Designing a nanobody against a Rieske domain

The site on this Rieske domain-containing protein from Bacteroidota poses a mixed chemical problem. Glycine-rich loops offer little side chain to grip, while the neighboring strands set hydrophobic groups among charged ones. A binder must pair with polar atoms and cover nonpolar surface in the same small space.

Target sequence: MLIKIANSPEEINFNGEGIALVTLAGKQICIIRNGDNYYACSATCPHASGDLAKGYIDVLGNIVCPVHQYKFNLKNGRHTGGEPYFLKTYQVQNQKDGIFLII

Starting nanobody (VHH): DVQLVESGGGLVQPGGSLRLSCAASESSFSSYRIAWYRQGPGEQRELVAVITSKGYTDYADSVKGRFTISRDNAKNMVYLLMSNLRPEDTAVYYCNRGQYGPWGQGTQVTVSS

Co-folded model of the target and the binder:
């Protein structure tokens, strides 16, 4: 399912870490801006349900949960330490007519 | 967008040290993640250090143990202290808010005997 989330990147309310929280189709989703790239993931950390919207992005581009500092790769959702926790990710499309999320 | 200004570069011998500065005029500077990048000749821009708004830091493996990023929110400054410099650290260094918004002029660091 393709959902338009903004008309332009400037309409997305990114915090100082480059993370924005949106609610779409009953899901809380983080939108992440890192350079020219956009990523999206569930806002709930799969380890202990921490709020990823309050986390940060490390030097390798992983999202870091603020509760236990678990790190997840935003391209594939895998825990970087190899534990069997997977973060749900979504594809973001940055088009001339808007920013779209594939759910 | 916030304009960031880099300074503190120069010519230094291998093993030497430099402190780079990143300045902004905007009062909201303390609420932003700030990162240092570098770009060597013919290379892509590389992220080397980040500092979050809450003060957490992270470093690329190539500079861990040698570079230290810090911030002084009262002065709206972020610093990169570079120690034990090597010729491969030669690059133009930039600070930015995550690769979006305008890039500054950068500051040249040259490590050469």
């Amino acid at each position: 399912m393709l959902i338009k989330i903004a008309n332009s990147p400037e309409e997305i309310n990114f915090n100082g870490e480059g993370i924005a929280l949106v609610t779409l189709a009953g899901k809380q989703i983080c939108i992440i801006r890192n350079g020219d790239n956009y990523y999206a993931c569930s806002a709930t950390c799969p380890h202990a349900s921490g709020d990823l919207a309050k986390g940060y992005i490390d030097v390798l581009g992983n999202i870091v949960c603020p509760v236990h500092q678990y790190k997840f790769n935003l391209k594939n959702g895998r825990h970087t330490g190899g534990e069997p926790y997977f973060l749900k990710t979504y594809q973001v499309q940055n088009q001339k007519d808007g920013i779209f999320l594939i759910i | 967008d916030v304009q960031l200004v880099e300074s503190g570069g120069g010519l230094v011998q291998p093993g030497g040290s430099l402190r780079l500065s990143c300045a902004a005029s905007e009062s909201s500077f303390s609420s932003y993640r700030i990162a240092w990048y570098r770009q060597g000749p013919g290379e892509q821009r590389e992220l080397v250090a980040v500092i979050t708004s809450k003060g957490y830091t992270d470093y690329a493996d190539s500079v861990k143990g040698r570079f230290t990023i810090s911030r002084d929110n009262a002065k709206n400054m972020v610093y990169l202290l570079m120690s034990n410099l090597r010729p491969e650290d030669t690059a133009v260094y930039y600070c930015n808010r995550g690769q979006y918004g305008p890039w500054g002029q950068g500051t040249q660091v040259t490590v050469s005997s």

All structures and effects on binding here are computed, not measured in a laboratory. Numbering runs sequentially along each chain rather than by an antibody scheme. Target residues are always labelled as such; the rest belong to the nanobody. Each mutant is built on and compared with the template, the best design so far.

Problem: What does T52Y, in CDR2, do to the starting design?

Solution: It is predicted to bind far worse. T52 rests against target E17 and Y56, whereas the mutant has no reliable pose. A tyrosine ring probably overfills a space that suits threonine.

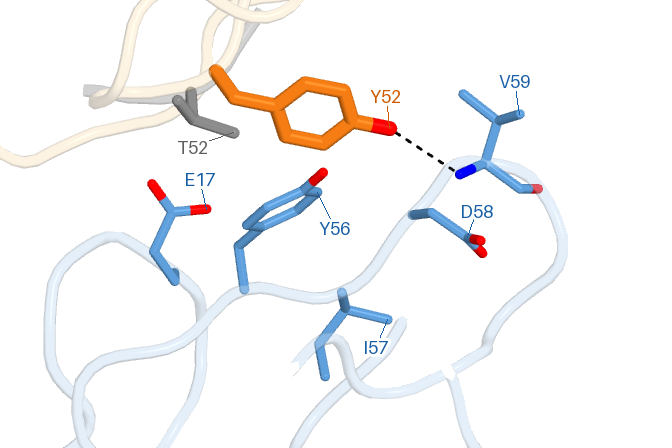
T52Y near target E17 and Y56, with the old side chain gray, the new one orange and target residues blue. In every panel, a dashed line is a polar contact in that particular model; only those that persist from model to model count as bonds in the text.

Problem: How does V50I, also in CDR2, fare?

Solution: Predicted binding is far stronger, and this mutant becomes the template. V50 has no steady contact, but I50 reaches target Y56, D58 and V59, so the extra carbon plausibly fills a gap. In CDR3, Q99 gains contact with target R33, while G98 loses its backbone hydrogen bond to target G35.

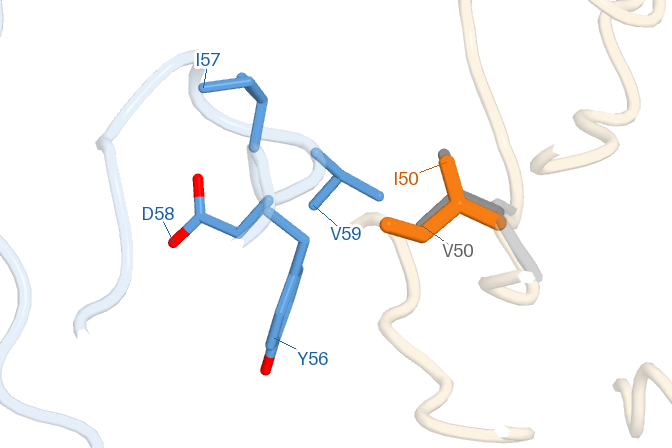
V50I beside target Y56, I57, D58 and V59.

Problem: What follows from Y56I in CDR2 with G101E in CDR3?

Solution: The pair is predicted to stabilize the complex, and both mutations are kept. Isoleucine lies against target Y56, as tyrosine does, and neither residue at 101 makes steady contact. The contacts do not explain the gain or assign it to either mutation.

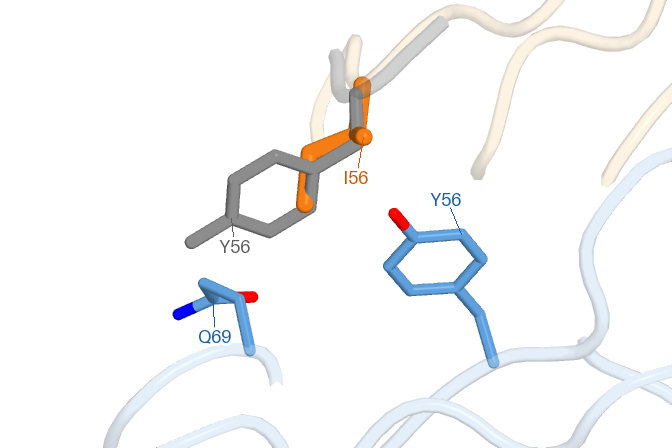
Y56I with target Y56 and Q69.

Problem: What is the effect of R33P in CDR1?

Solution: The mutant is far inferior by the score. R33 forms a backbone hydrogen bond with target G16, touches target E17 and I57, and bonds to the latter's backbone. With proline, no dependable pose emerges, probably because it lacks both an amide hydrogen and arginine's reach.

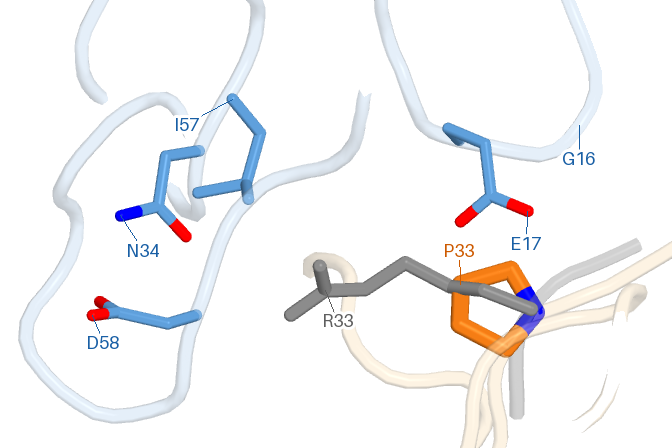
R33P near target G16, E17 and I57.

Problem: How does the charge reversal D58R, in CDR2, compare?

Solution: It is predicted to bind far more weakly. The nanobody's D58 sits near the like charge of target D58, but it also touches target V59 and hydrogen-bonds to its backbone. The arginine mutant cannot be placed confidently, suggesting that aspartate's fit and bond outweigh any repulsion.

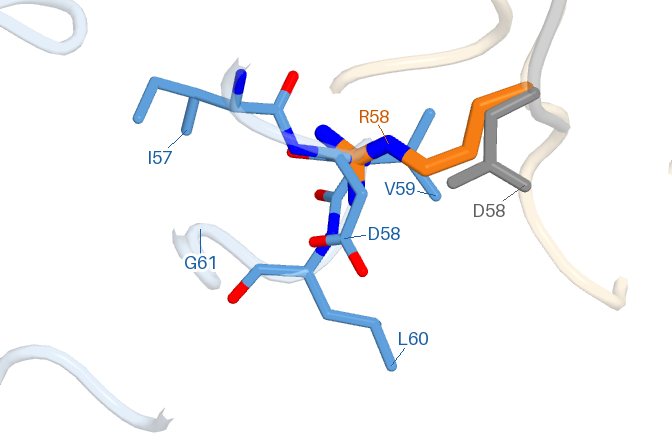
D58R near target D58 and V59, with the mutant laid onto the template's pose.

Problem: What happens with S30I, I56Y and Q99I, one in each CDR?

Solution: Together they are predicted to destabilize the complex greatly. Position 30 stays off the target, and 56 still meets target Y56. Q99 hydrogen-bonds to the backbone of target N15 and G16 and touches target G18, whereas I99 only grazes the site. The lost bonds may contribute, but no mutation is isolated.

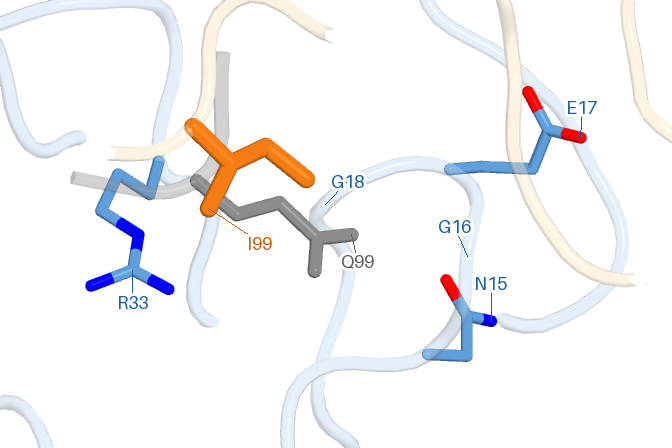
Q99I among target N15, G16, G18 and R33.

Problem: How does R33P fare alongside the CDR2 mutations I50T and Y59L?

Solution: Predicted binding is far weaker. The template's contacts from R33, from I50 to target D58 and V59, and faintly from Y59 to target V59 give way to an uncertain pose. Proline alone has a similar effect, so little can be learned about the other mutations.

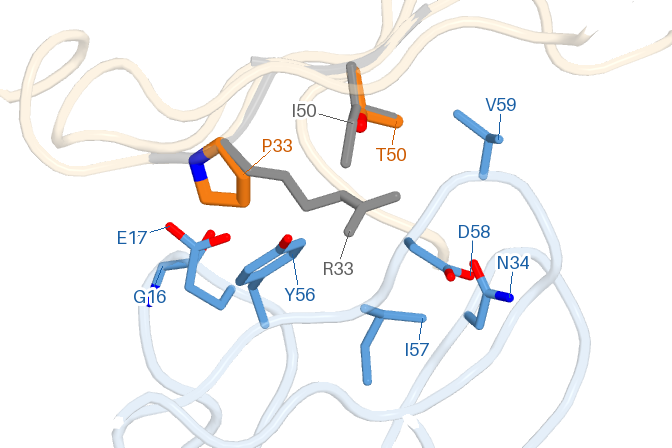
R33P and I50T near target G16, E17, D58 and V59, with the mutant laid onto the template's pose.

Problem: What does S31N do in CDR1?

Solution: Predicted binding is essentially unchanged, so the template stays. Serine and asparagine both just brush target G16, as expected for a position at the rim.

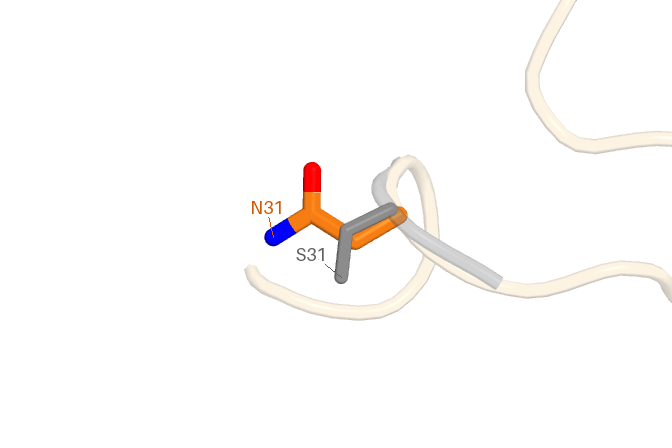
S31N, with no target residue close enough to draw.

Problem: And G98N in CDR3?

Solution: It is about level by the score and is not kept. Glycine skims target R33 and G35, and asparagine adds only a faint touch on target G18. There seems to be room here for a side chain, though this one gains no firm hold.

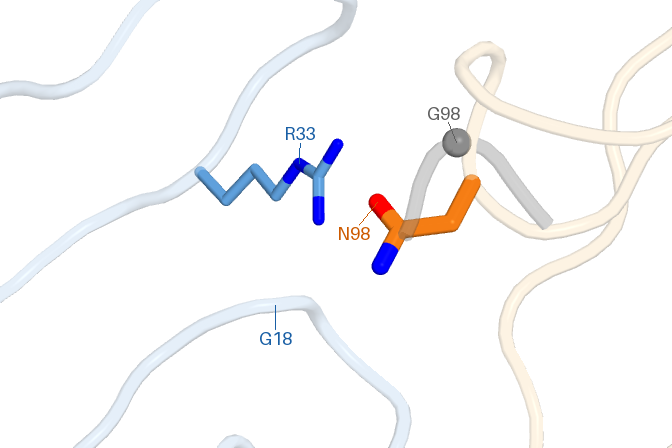
G98N near target G18 and R33.

Problem: What comes of S31R in CDR1 with G98F and Q99W in CDR3?

Solution: This mutant is predicted to bind more tightly and becomes the template. F98 now lies against target E17 and G18. W99 gives up glutamine's hydrogen bonds and covers target G35. R31 still only brushes target G16, and R33 loses its packing against target I57. Flat rings may suit the exposed backbone of glycines, although the credit belongs to the set.

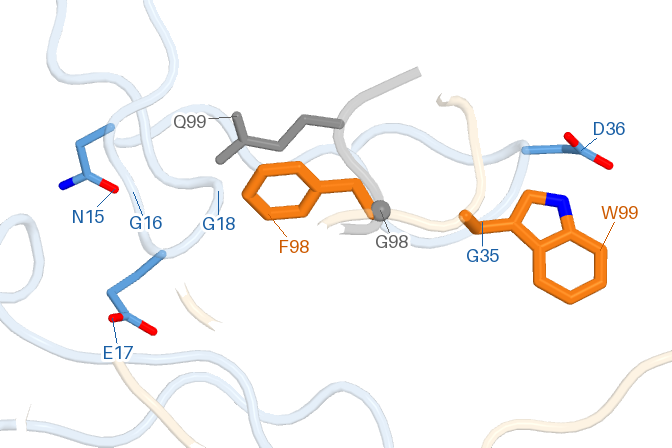
G98F and Q99W near target E17, G18 and G35, with the old binder laid onto the new pose.

Problem: How does Y100Q in CDR3 compare?

Solution: It is predicted to bind far worse. Y100 leans on target R33, while glutamine finds no steady partner. An aromatic ring can pair with arginine through a cation–π interaction, which may be what is lost.

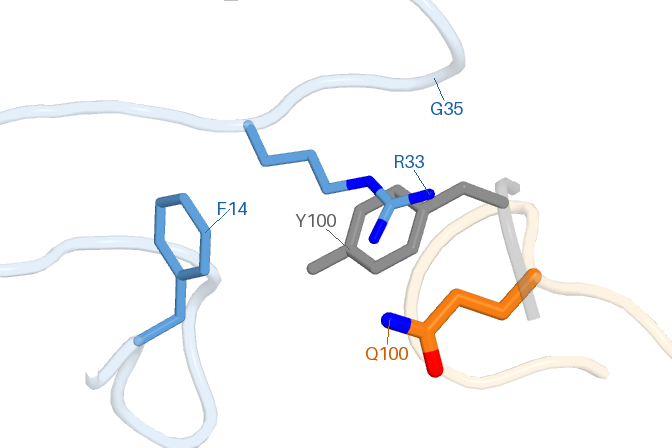
Y100Q near target F14, R33 and G35.

Problem: What results from S53I and Y59K in CDR2 with F98L in CDR3?

Solution: The mutant is inferior by the score. I53 touches target G16 and E17 and keeps the backbone hydrogen bond to the latter, but loses serine's side-chain bond. L98 touches target G16 through G18, position 59 remains marginal, and Y100 slips off target R33. The new nonpolar contacts apparently fail to repay the losses.

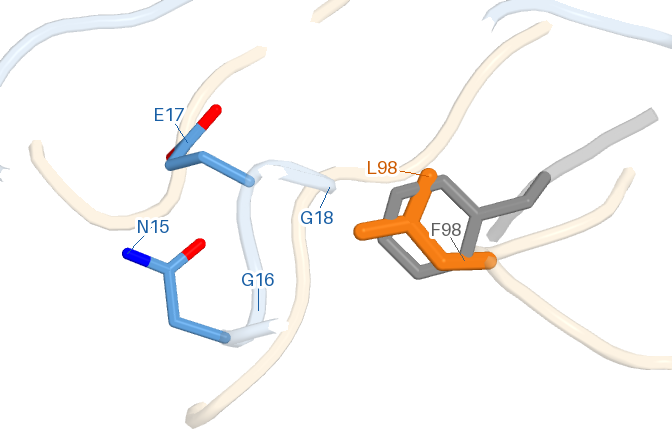
F98L beside target G16, E17 and G18.

Problem: How do I56L in CDR2 and F98G and Y100L in CDR3 fare together?

Solution: They are predicted to destabilize the complex. L56 still meets target Y56, and R33 regains target I57. G98 bonds to the backbone of target G35, while W99 shifts from there into F98's role at target E17 and G18. L100 only grazes target R33, so the loss of two rings is a plausible cause.

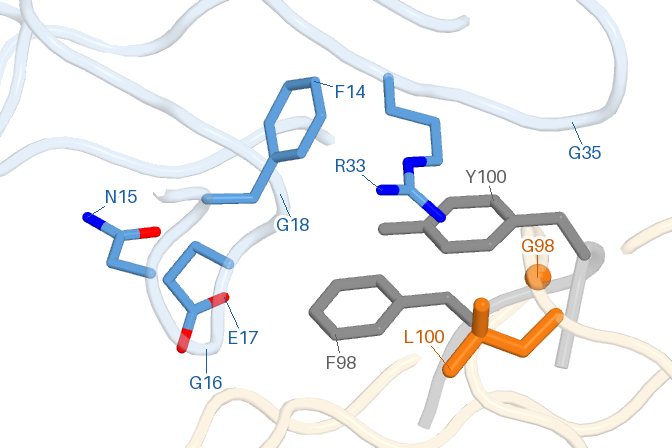
F98G and Y100L near target E17, G18, R33 and G35.

Problem: What if R31S and I50V restore two starting residues?

Solution: The mutant is predicted to bind far more weakly. Position 31 brushes target G16 either way, while V50 keeps target V59 but loses target D58. Given the result for V50I alone, the shorter side chain at 50 is the likelier cause.

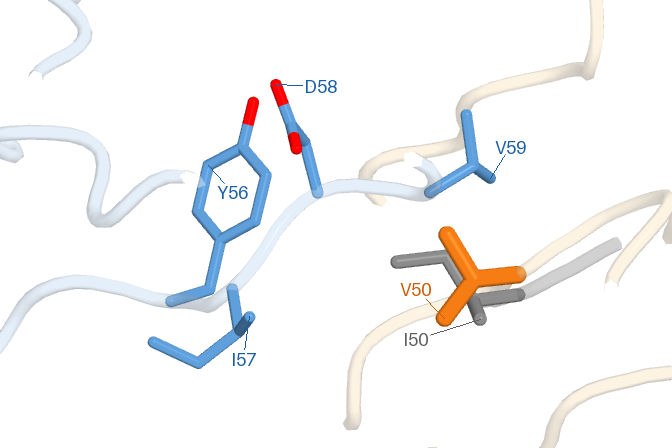
I50V beside target Y56, D58 and V59.

Problem: What do F98L and Y100I do in CDR3?

Solution: Predicted binding is far weaker. L98 only skims the loops that hold target E17 and G18, I100 scarcely reaches target R33, and I50 loses target V59. Branched aliphatic groups seem poor substitutes for this pair of rings.

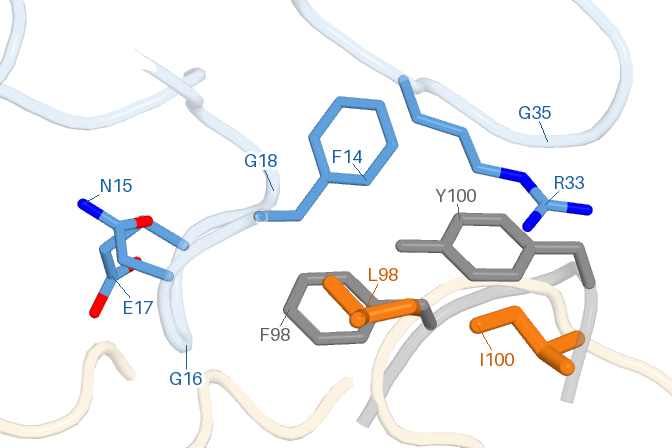
F98L and Y100I near target E17, G18 and R33.

Problem: What is the effect of I56R in CDR2?

Solution: It is far inferior by the score. Arginine still lies against target Y56, and F98 even adds target G16, so the contacts do not explain the drop. A flexible, charged chain may be costlier to hold here than a hydrophobic one.

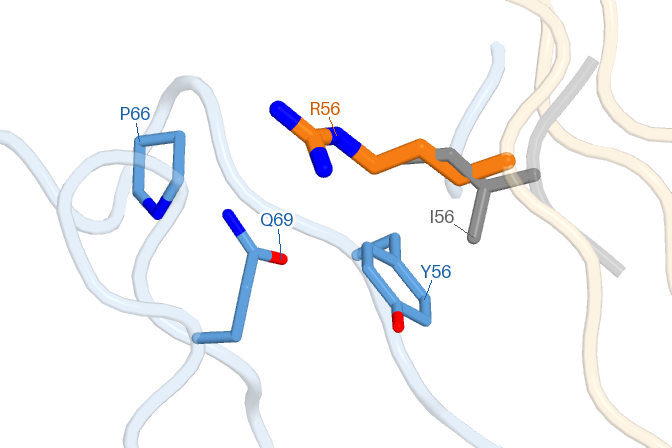
I56R near target Y56, P66 and Q69.

Problem: How does a mutant with Y32H, T52N and Y100W, one per CDR, fare?

Solution: It is predicted to bind far worse. H32 keeps target G16 and W100 keeps target R33, but N52 retains only target E17, losing threonine's contact with target Y56. That loss may matter, though either ring swap could also contribute.

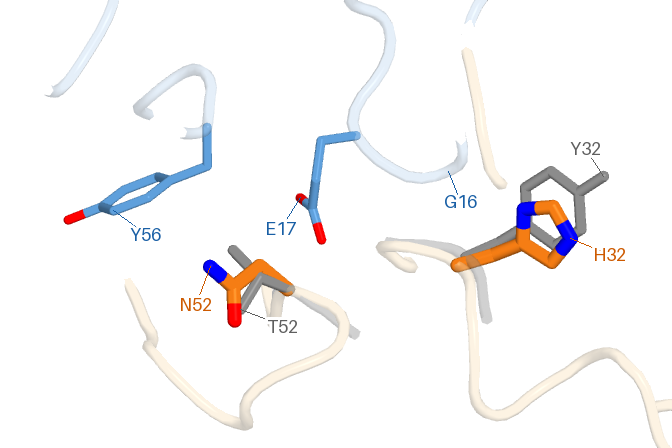
T52N and Y32H near target G16, E17 and Y56.

Problem: What follows from Y32F and R33K in CDR1 with D58W in CDR2?

Solution: They are predicted to destabilize the complex severely. In the template, these positions hold target G16, E17 and V59, but the mutant has no trustworthy pose. D58W is the most drastic chemical change and a natural suspect, yet the conservative swaps cannot be cleared.

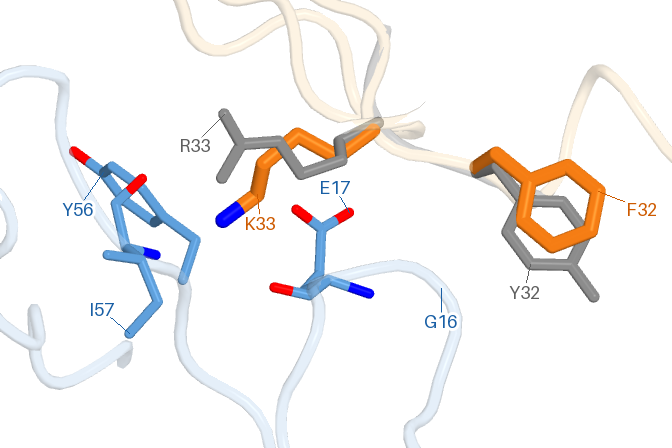
R33K and Y32F near target G16 and E17, with the mutant laid onto the template's pose.

The best design overall carries S31R, V50I, Y56I, G98F, Q99W and G101E. It is predicted to bind far better than the start, with a confidently modelled interface.

Final sequence: DVQLVESGGGLVQPGGSLRLSCAASESSFSRYRIAWYRQGPGEQRELVAIITSKGITDYADSVKGRFTISRDNAKNMVYLLMSNLRPEDTAVYYCNRFWYEPWGQGTQVTVSS

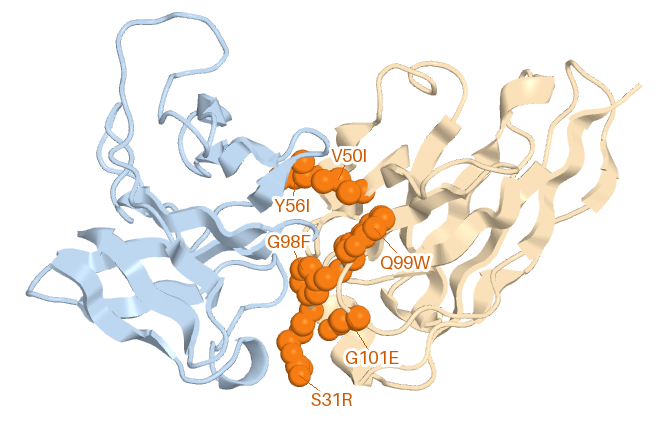
The final complex, with the target pale blue, the binder pale orange and side chains that differ from the start as orange spheres.

Against target Y56, D58 and V59, the predictions favor compact, largely hydrophobic side chains: isoleucine at 50, the clearest single gain, with isoleucine at 56, threonine at 52 and framework L47. They also favor keeping D58 for its bond to the backbone of target V59, despite the nearby like charge.

At target G16 and E17, the favored design uses Y32 for packing and R33 and S53 for hydrogen bonds. In CDR3 it uses rings: Y100 against target R33, and F98 and W99, supported only as part of a set, over target E17, G18 and G35. The predictions argue against proline at 33, valine at 50, tyrosine at 52, arginine at 56 or 58, and giving up the tyrosine at 100.